# Side-chain swaps in a minibinder against HypA

The target is the hydrogenase maturation nickel metallochaperone HypA from Actinomycetes.

Target sequence: MTDDHLDGNVLAGPLSSVFTAEVTAAVAVCAGCGRSGPLAAAHVYGAPMGYVARCPGCDQVLLRYAEAPAGTTLDMRGIATLRLITVD

Starting binder sequence: PSKEEFIEKHNRVIDIVFEEASKKYGLKDYKITIERMKKKFREYVDKVGLKNQRIGSEYFVPYSTMFVSIVKGGKLSNKEKDEVDEMARKLLQ

Every structure and outcome here reflects a computed view of the interface, not a laboratory measurement.

## The binder's central loop and flanking helices

The first mutant has aspartate in place of Glu58, which grazes target Arg54, and tyrosine in place of Asn78, which rests against target Arg77 and forms a backbone hydrogen bond with it. Computed binding is far weaker than for the starting design, which remains the incumbent. No reliable pose emerges, and neither swap can be blamed alone.

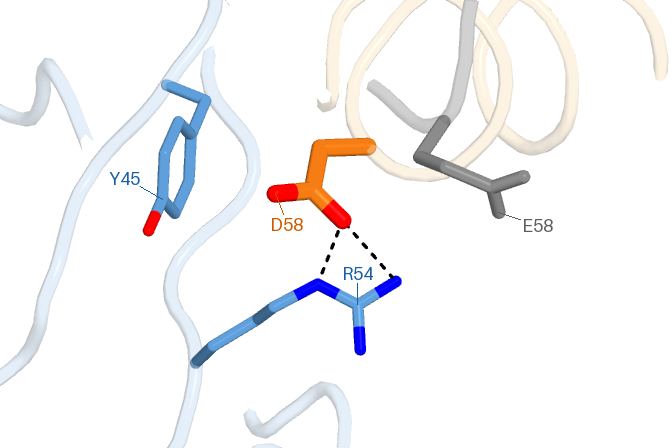
Aspartate in place of binder Glu58 near target Tyr45 and Arg54, with the old side chain gray, the new one orange and target residues blue. Dashes in these pictures mark polar contacts in a single prediction; only those that persist from model to model count as bonds in the text.

The next mutant carries phenylalanine in place of Gln53, which brushes target Met1 and Thr2, and proline in place of Phe67, which covers target Ala66 and Ala68. It is predicted to underperform the incumbent by a wide margin. Its placement is uncertain. Proline plausibly disrupts helix 3, although the loop swap may also contribute.

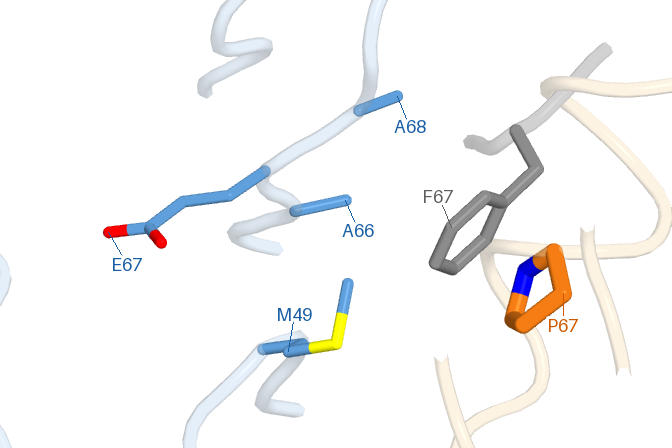
Proline in place of binder Phe67, with target Met49, Ala66, Glu67 and Ala68.

Glutamate is tried in place of Pro62, a helix 3 residue that contacts target Val52, Val61 and Arg64. The modelled grip loosens. No dependable pose results, but the long, charged side chain may fit poorly beside the two valines.

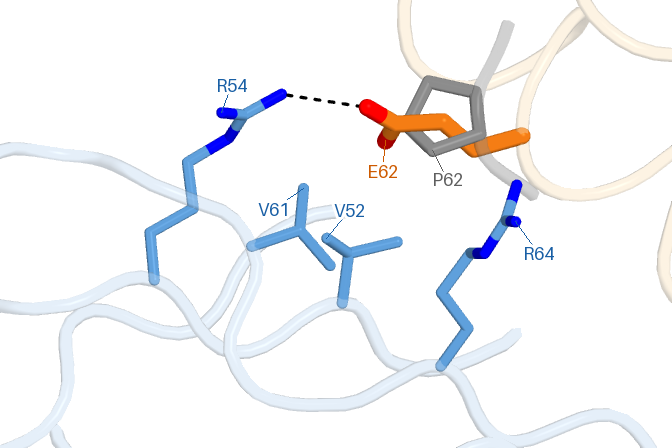
Glutamate in place of binder Pro62, with target Val52, Arg54, Val61 and Arg64.

Another mutant combines tyrosine in place of Arg36, which touches target Pro69 from helix 2, with threonine in place of Tyr59, a loop residue spanning target Tyr45, Gly46, Met49 and Val52. Judged against the incumbent, its predicted hold is firmer, and both swaps are carried forward. Binder Tyr36 lies against target Ala68 and Pro69, while Thr59 retains only target Tyr45. Binder Met66 gains contacts and Tyr63 loses some. The new ring may suit the nonpolar alanine and proline, but neither swap is tested alone.

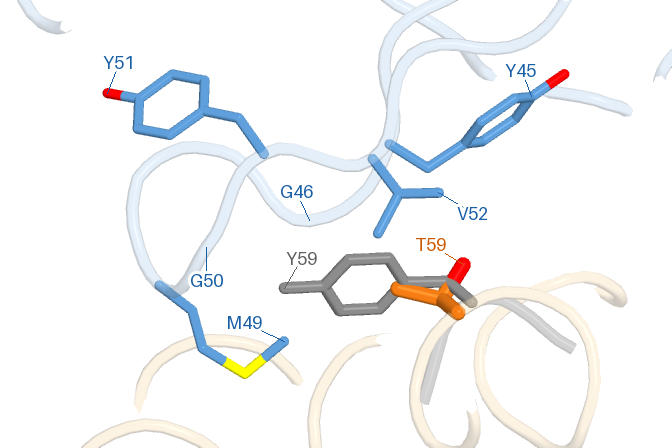
Threonine in place of binder Tyr59, with target Tyr45, Gly46, Met49 and Val52.

## The target's N-terminus and strand faces

Phenylalanine in place of Gln53, which now sits against target Met1, is then tested alone. This mutant is expected to bind far less tightly than the incumbent. It cannot be placed with confidence, so the contacts offer no explanation.

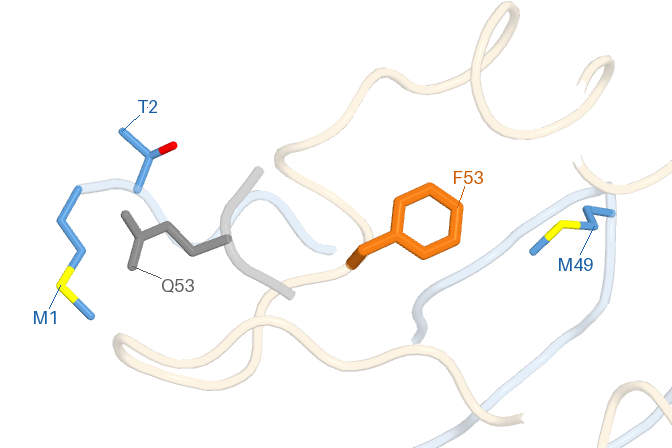
Phenylalanine in place of binder Gln53, overlaid on the incumbent's pose with target Met1, Thr2 and Met49.

A double mutant has methionine in place of Lys40, which touches target Met49, and leucine in place of Met66, which lies across target Arg64, Tyr65, Ala66 and Thr73. The computed result is much weaker binding. Both positions keep their partners, but binder Tyr44 loses its hydrogen bond to the target Gly46 backbone, and binder Arg54 parts from target Tyr45. Either swap might subtly shift how the binder sits.

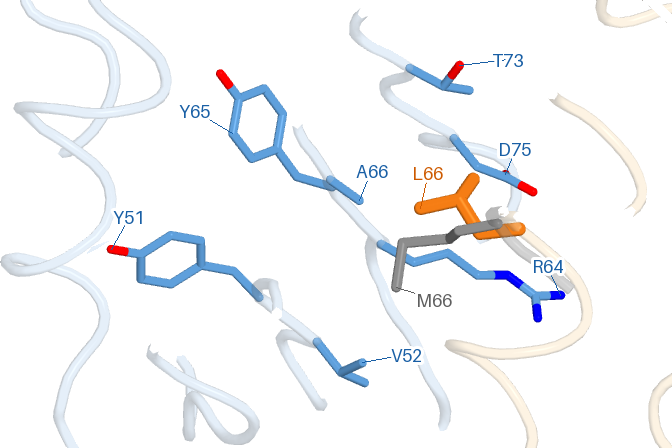
Leucine in place of binder Met66, with target Arg64, Tyr65, Ala66 and Thr73.

Alanine in place of Gln53 shortens the side chain that meets target Met1. In the prediction, this mutant falls far short of the incumbent and has no well-defined pose. Since both a large and a small nonpolar residue fare badly, the loop may depend on glutamine's polarity or shape.

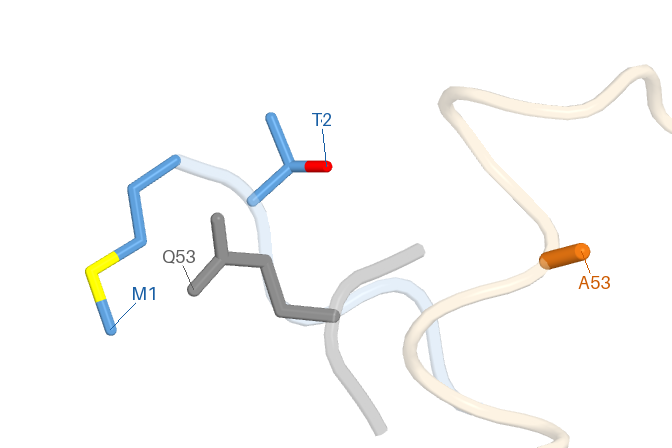
Alanine in place of binder Gln53, overlaid on the incumbent's pose with target Met1 and Thr2.

Leucine in place of Met66, over the target's Arg64 to Ala66 strand and Thr73, is next paired with aspartate in place of Asn78, beside target Arg77. The predicted grip slackens. Leucine keeps the same neighbours, and binder Asp78 adds a salt bridge to target Arg77. Leucine's branched shape is a suspect, being common to two weakened mutants, but its effect is not isolated.

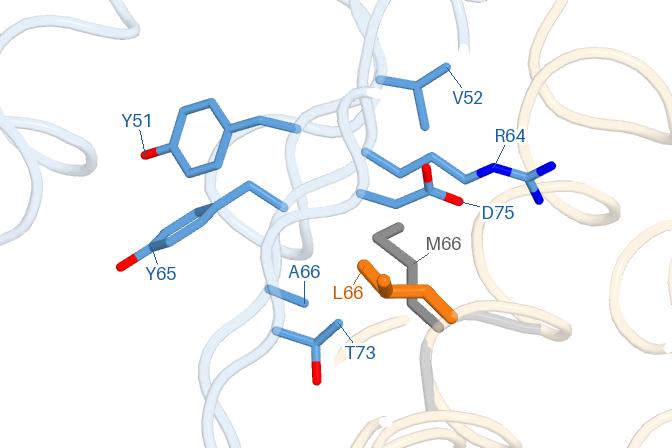
Leucine in place of binder Met66, among target Val52, Arg64, Ala66, Thr73 and Asp75.

Proline is introduced in place of binder Arg54, which forms salt bridges with target Asp3 and Asp59 and a hydrogen bond with target Tyr45. The modelled hold is far looser than the incumbent's. Proline makes no lasting contact, and the bond from binder Tyr44 to target Gly46 also disappears. Lost charge pairing is a likely cause, perhaps compounded by a constrained loop.

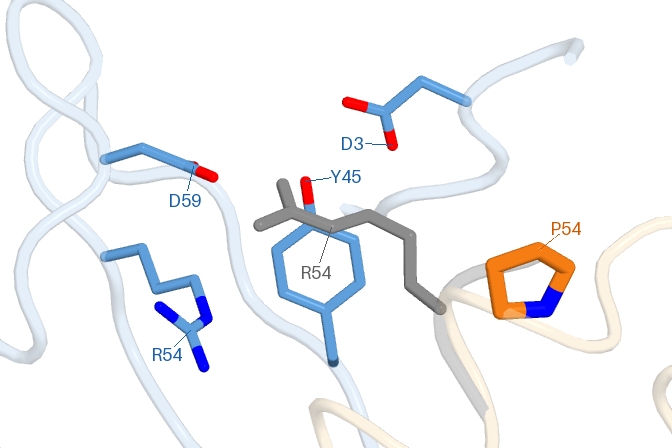
Proline in place of binder Arg54, with target Asp3, Tyr45, Arg54 and Asp59.

## The target's hairpin from Arg64 to Asp75

Leucine in place of Ile70 alters a helix 3 residue nestled against target Ala66, Ala68, Ala70, Gly71 and Thr73. The mutant is predicted to bind less tightly than the incumbent. Leucine reaches target Gly71, Thr72 and Thr73 but leaves the alanines, suggesting that isoleucine's branch near the backbone fits this turn better.

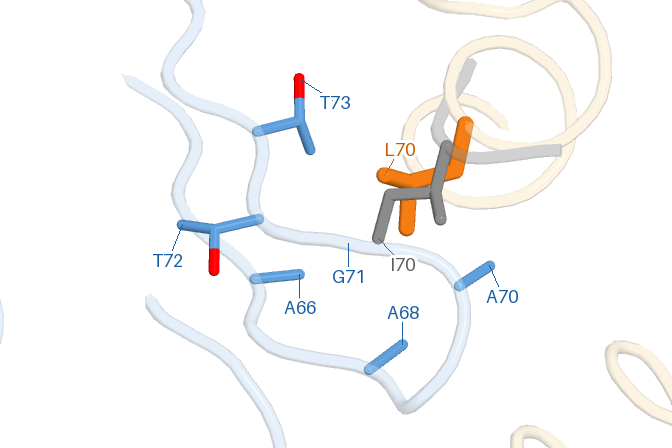
Leucine in place of binder Ile70, with target Ala66, Ala68 and Ala70 through Thr73.

The adjacent position receives leucine in place of Ser69, which only skims target Thr73. Computed binding is much weaker. No trustworthy pose is obtained, though there may be too little room beside the target strand for a larger side chain.

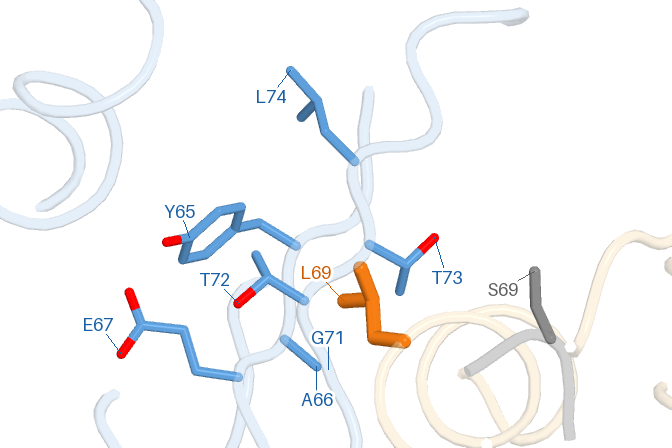
Leucine in place of binder Ser69, overlaid on the incumbent's pose with target Tyr65 through Glu67 and Gly71 through Leu74.

Glutamine in place of Asp85 changes a helix 4 residue that forms a salt bridge with target Arg64. This mutant greatly underperforms the incumbent in predicted binding. Glutamine hydrogen-bonds to the arginine, but binder Pro62 no longer packs against it. The negative charge probably both attracts and positions this target side chain.

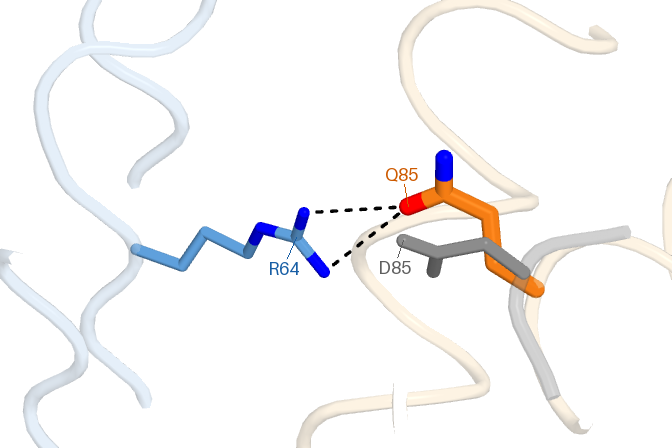
Glutamine in place of binder Asp85, with target Arg64.

## The target's Met49 loop and neighbouring strands

The binder next takes valine in place of Tyr63, a helix 3 residue that leans on target Met49. Its modelled grip tightens, and the mutant becomes the incumbent. Valine touches target Met49 and Gly50, binder Met37 reaches target Met49, and binder Lys40 and Glu43 meet target Pro48. The smaller side chain may let this target loop settle against helix 2, outweighing losses that include binder Tyr44's hydrogen bond to target Gly46.

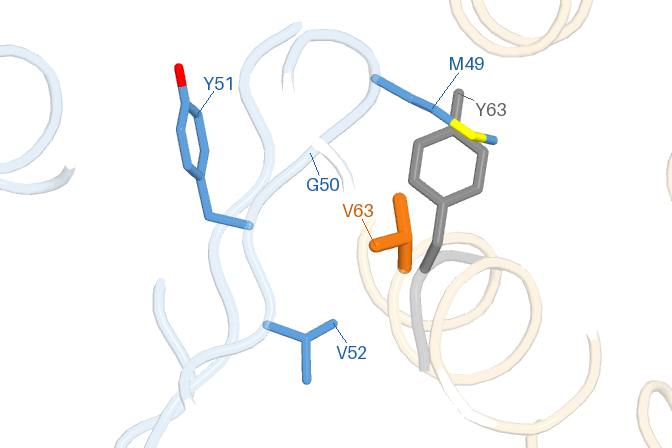
Valine in place of binder Tyr63, with target Met49, Gly50, Tyr51 and Val52.

Methionine in place of Glu43 changes a helix 2 contact with target Pro48. The predicted hold is about as firm as before, and the incumbent stays. Methionine also rests on the proline, while binder Lys40 loses touch with it. Charge seems to matter little at this position.

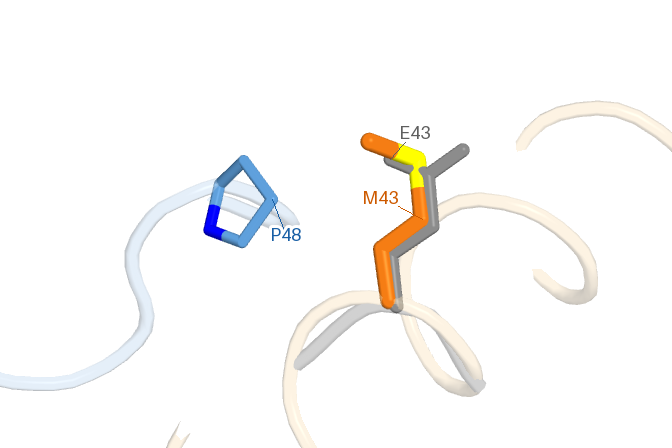
Methionine in place of binder Glu43, with target Pro48.

Another mutant has phenylalanine in place of Thr59, which touches target Tyr45, and asparagine in place of Met66, now against target Arg64, Thr73 and Asp75. It is expected to bind far less tightly than the incumbent. Phenylalanine regains the original tyrosine's partners, and asparagine hydrogen-bonds to the backbone of target Arg64 and Thr73, but binder Glu43 leaves target Pro48. Burying a polar amide may cost more than those bonds return, or the ring may displace the target loop; the two effects cannot be separated.

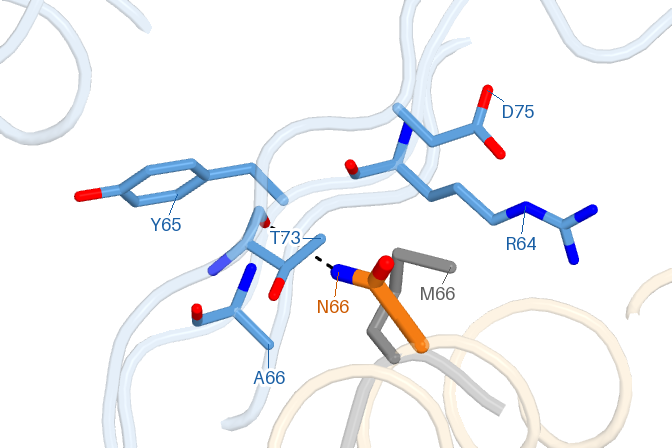
Asparagine in place of binder Met66, with target Arg64, Tyr65, Ala66, Thr73 and Asp75.

Aspartate is tried in place of Pro62, which sits against target Val52 and Arg64. Computed binding is essentially unaltered, so the swap is not kept. Aspartate retains those neighbours and forms salt bridges with target Arg54 and Arg64, while binder Asn52 and Arg54 lose their bonds to target Asp4 and Asp3, respectively. Gains and losses may cancel. Aspartate could fit better than the longer glutamate, although the two are tested in different incumbents.

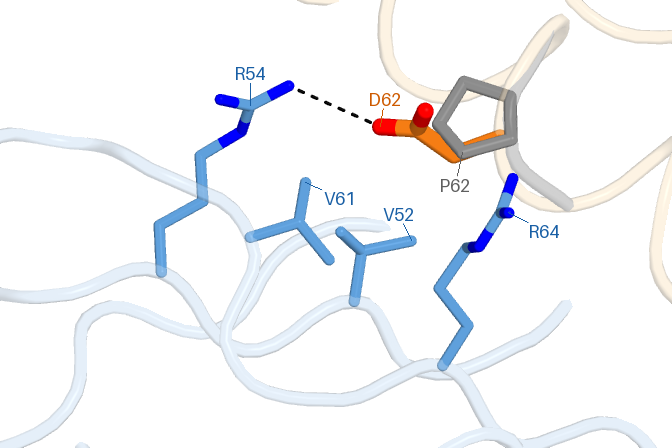
Aspartate in place of binder Pro62, with target Val52, Arg54, Val61 and Arg64.

## The interface as a whole

The best design has tyrosine in place of Arg36, threonine in place of Tyr59 and valine in place of Tyr63. It is predicted to bind far better than the starting design, and its interface is modelled with confidence.

Final binder sequence: PSKEEFIEKHNRVIDIVFEEASKKYGLKDYKITIEYMKKKFREYVDKVGLKNQRIGSETFVPVSTMFVSIVKGGKLSNKEKDEVDEMARKLLQ

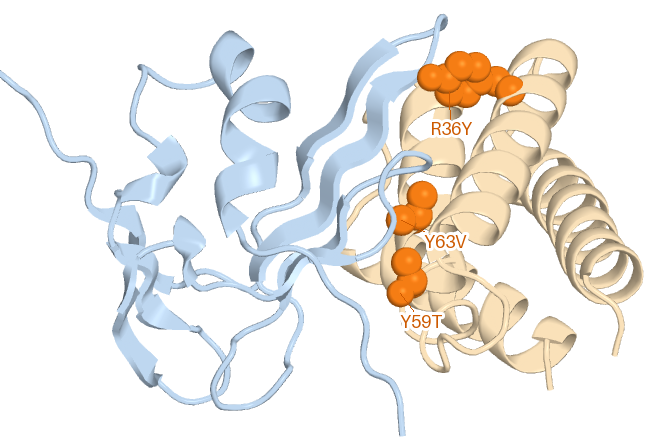
The final complex, with the target pale blue, the binder pale orange and side chains that differ from the start as orange spheres.

The predictions favor a closely fitted, nonpolar centre on binder helix 3: valine at 63 against the target's Met49 loop, isoleucine at 70 against the hairpin, and probably Met66 and Phe67, which are changed only alongside other residues. An aromatic residue at binder position 36 and a small one at 59 are favored as a pair. Position 62 accepts proline or aspartate, and position 43 glutamate or methionine.

Around that centre, the predictions favor complementary charges: binder Arg54 for target Asp3 and Asp59, and binder Asp85 for target Arg64. Binder Lys81 and Asp82 also pair with target Asp75 and Arg77, though neither is varied. The swaps to avoid in the binder are nonpolar residues at 53, bulk at 69, proline at 54 and probably 67, and possibly glutamate at 62. An added salt bridge or hydrogen bond does not by itself ensure tighter predicted binding.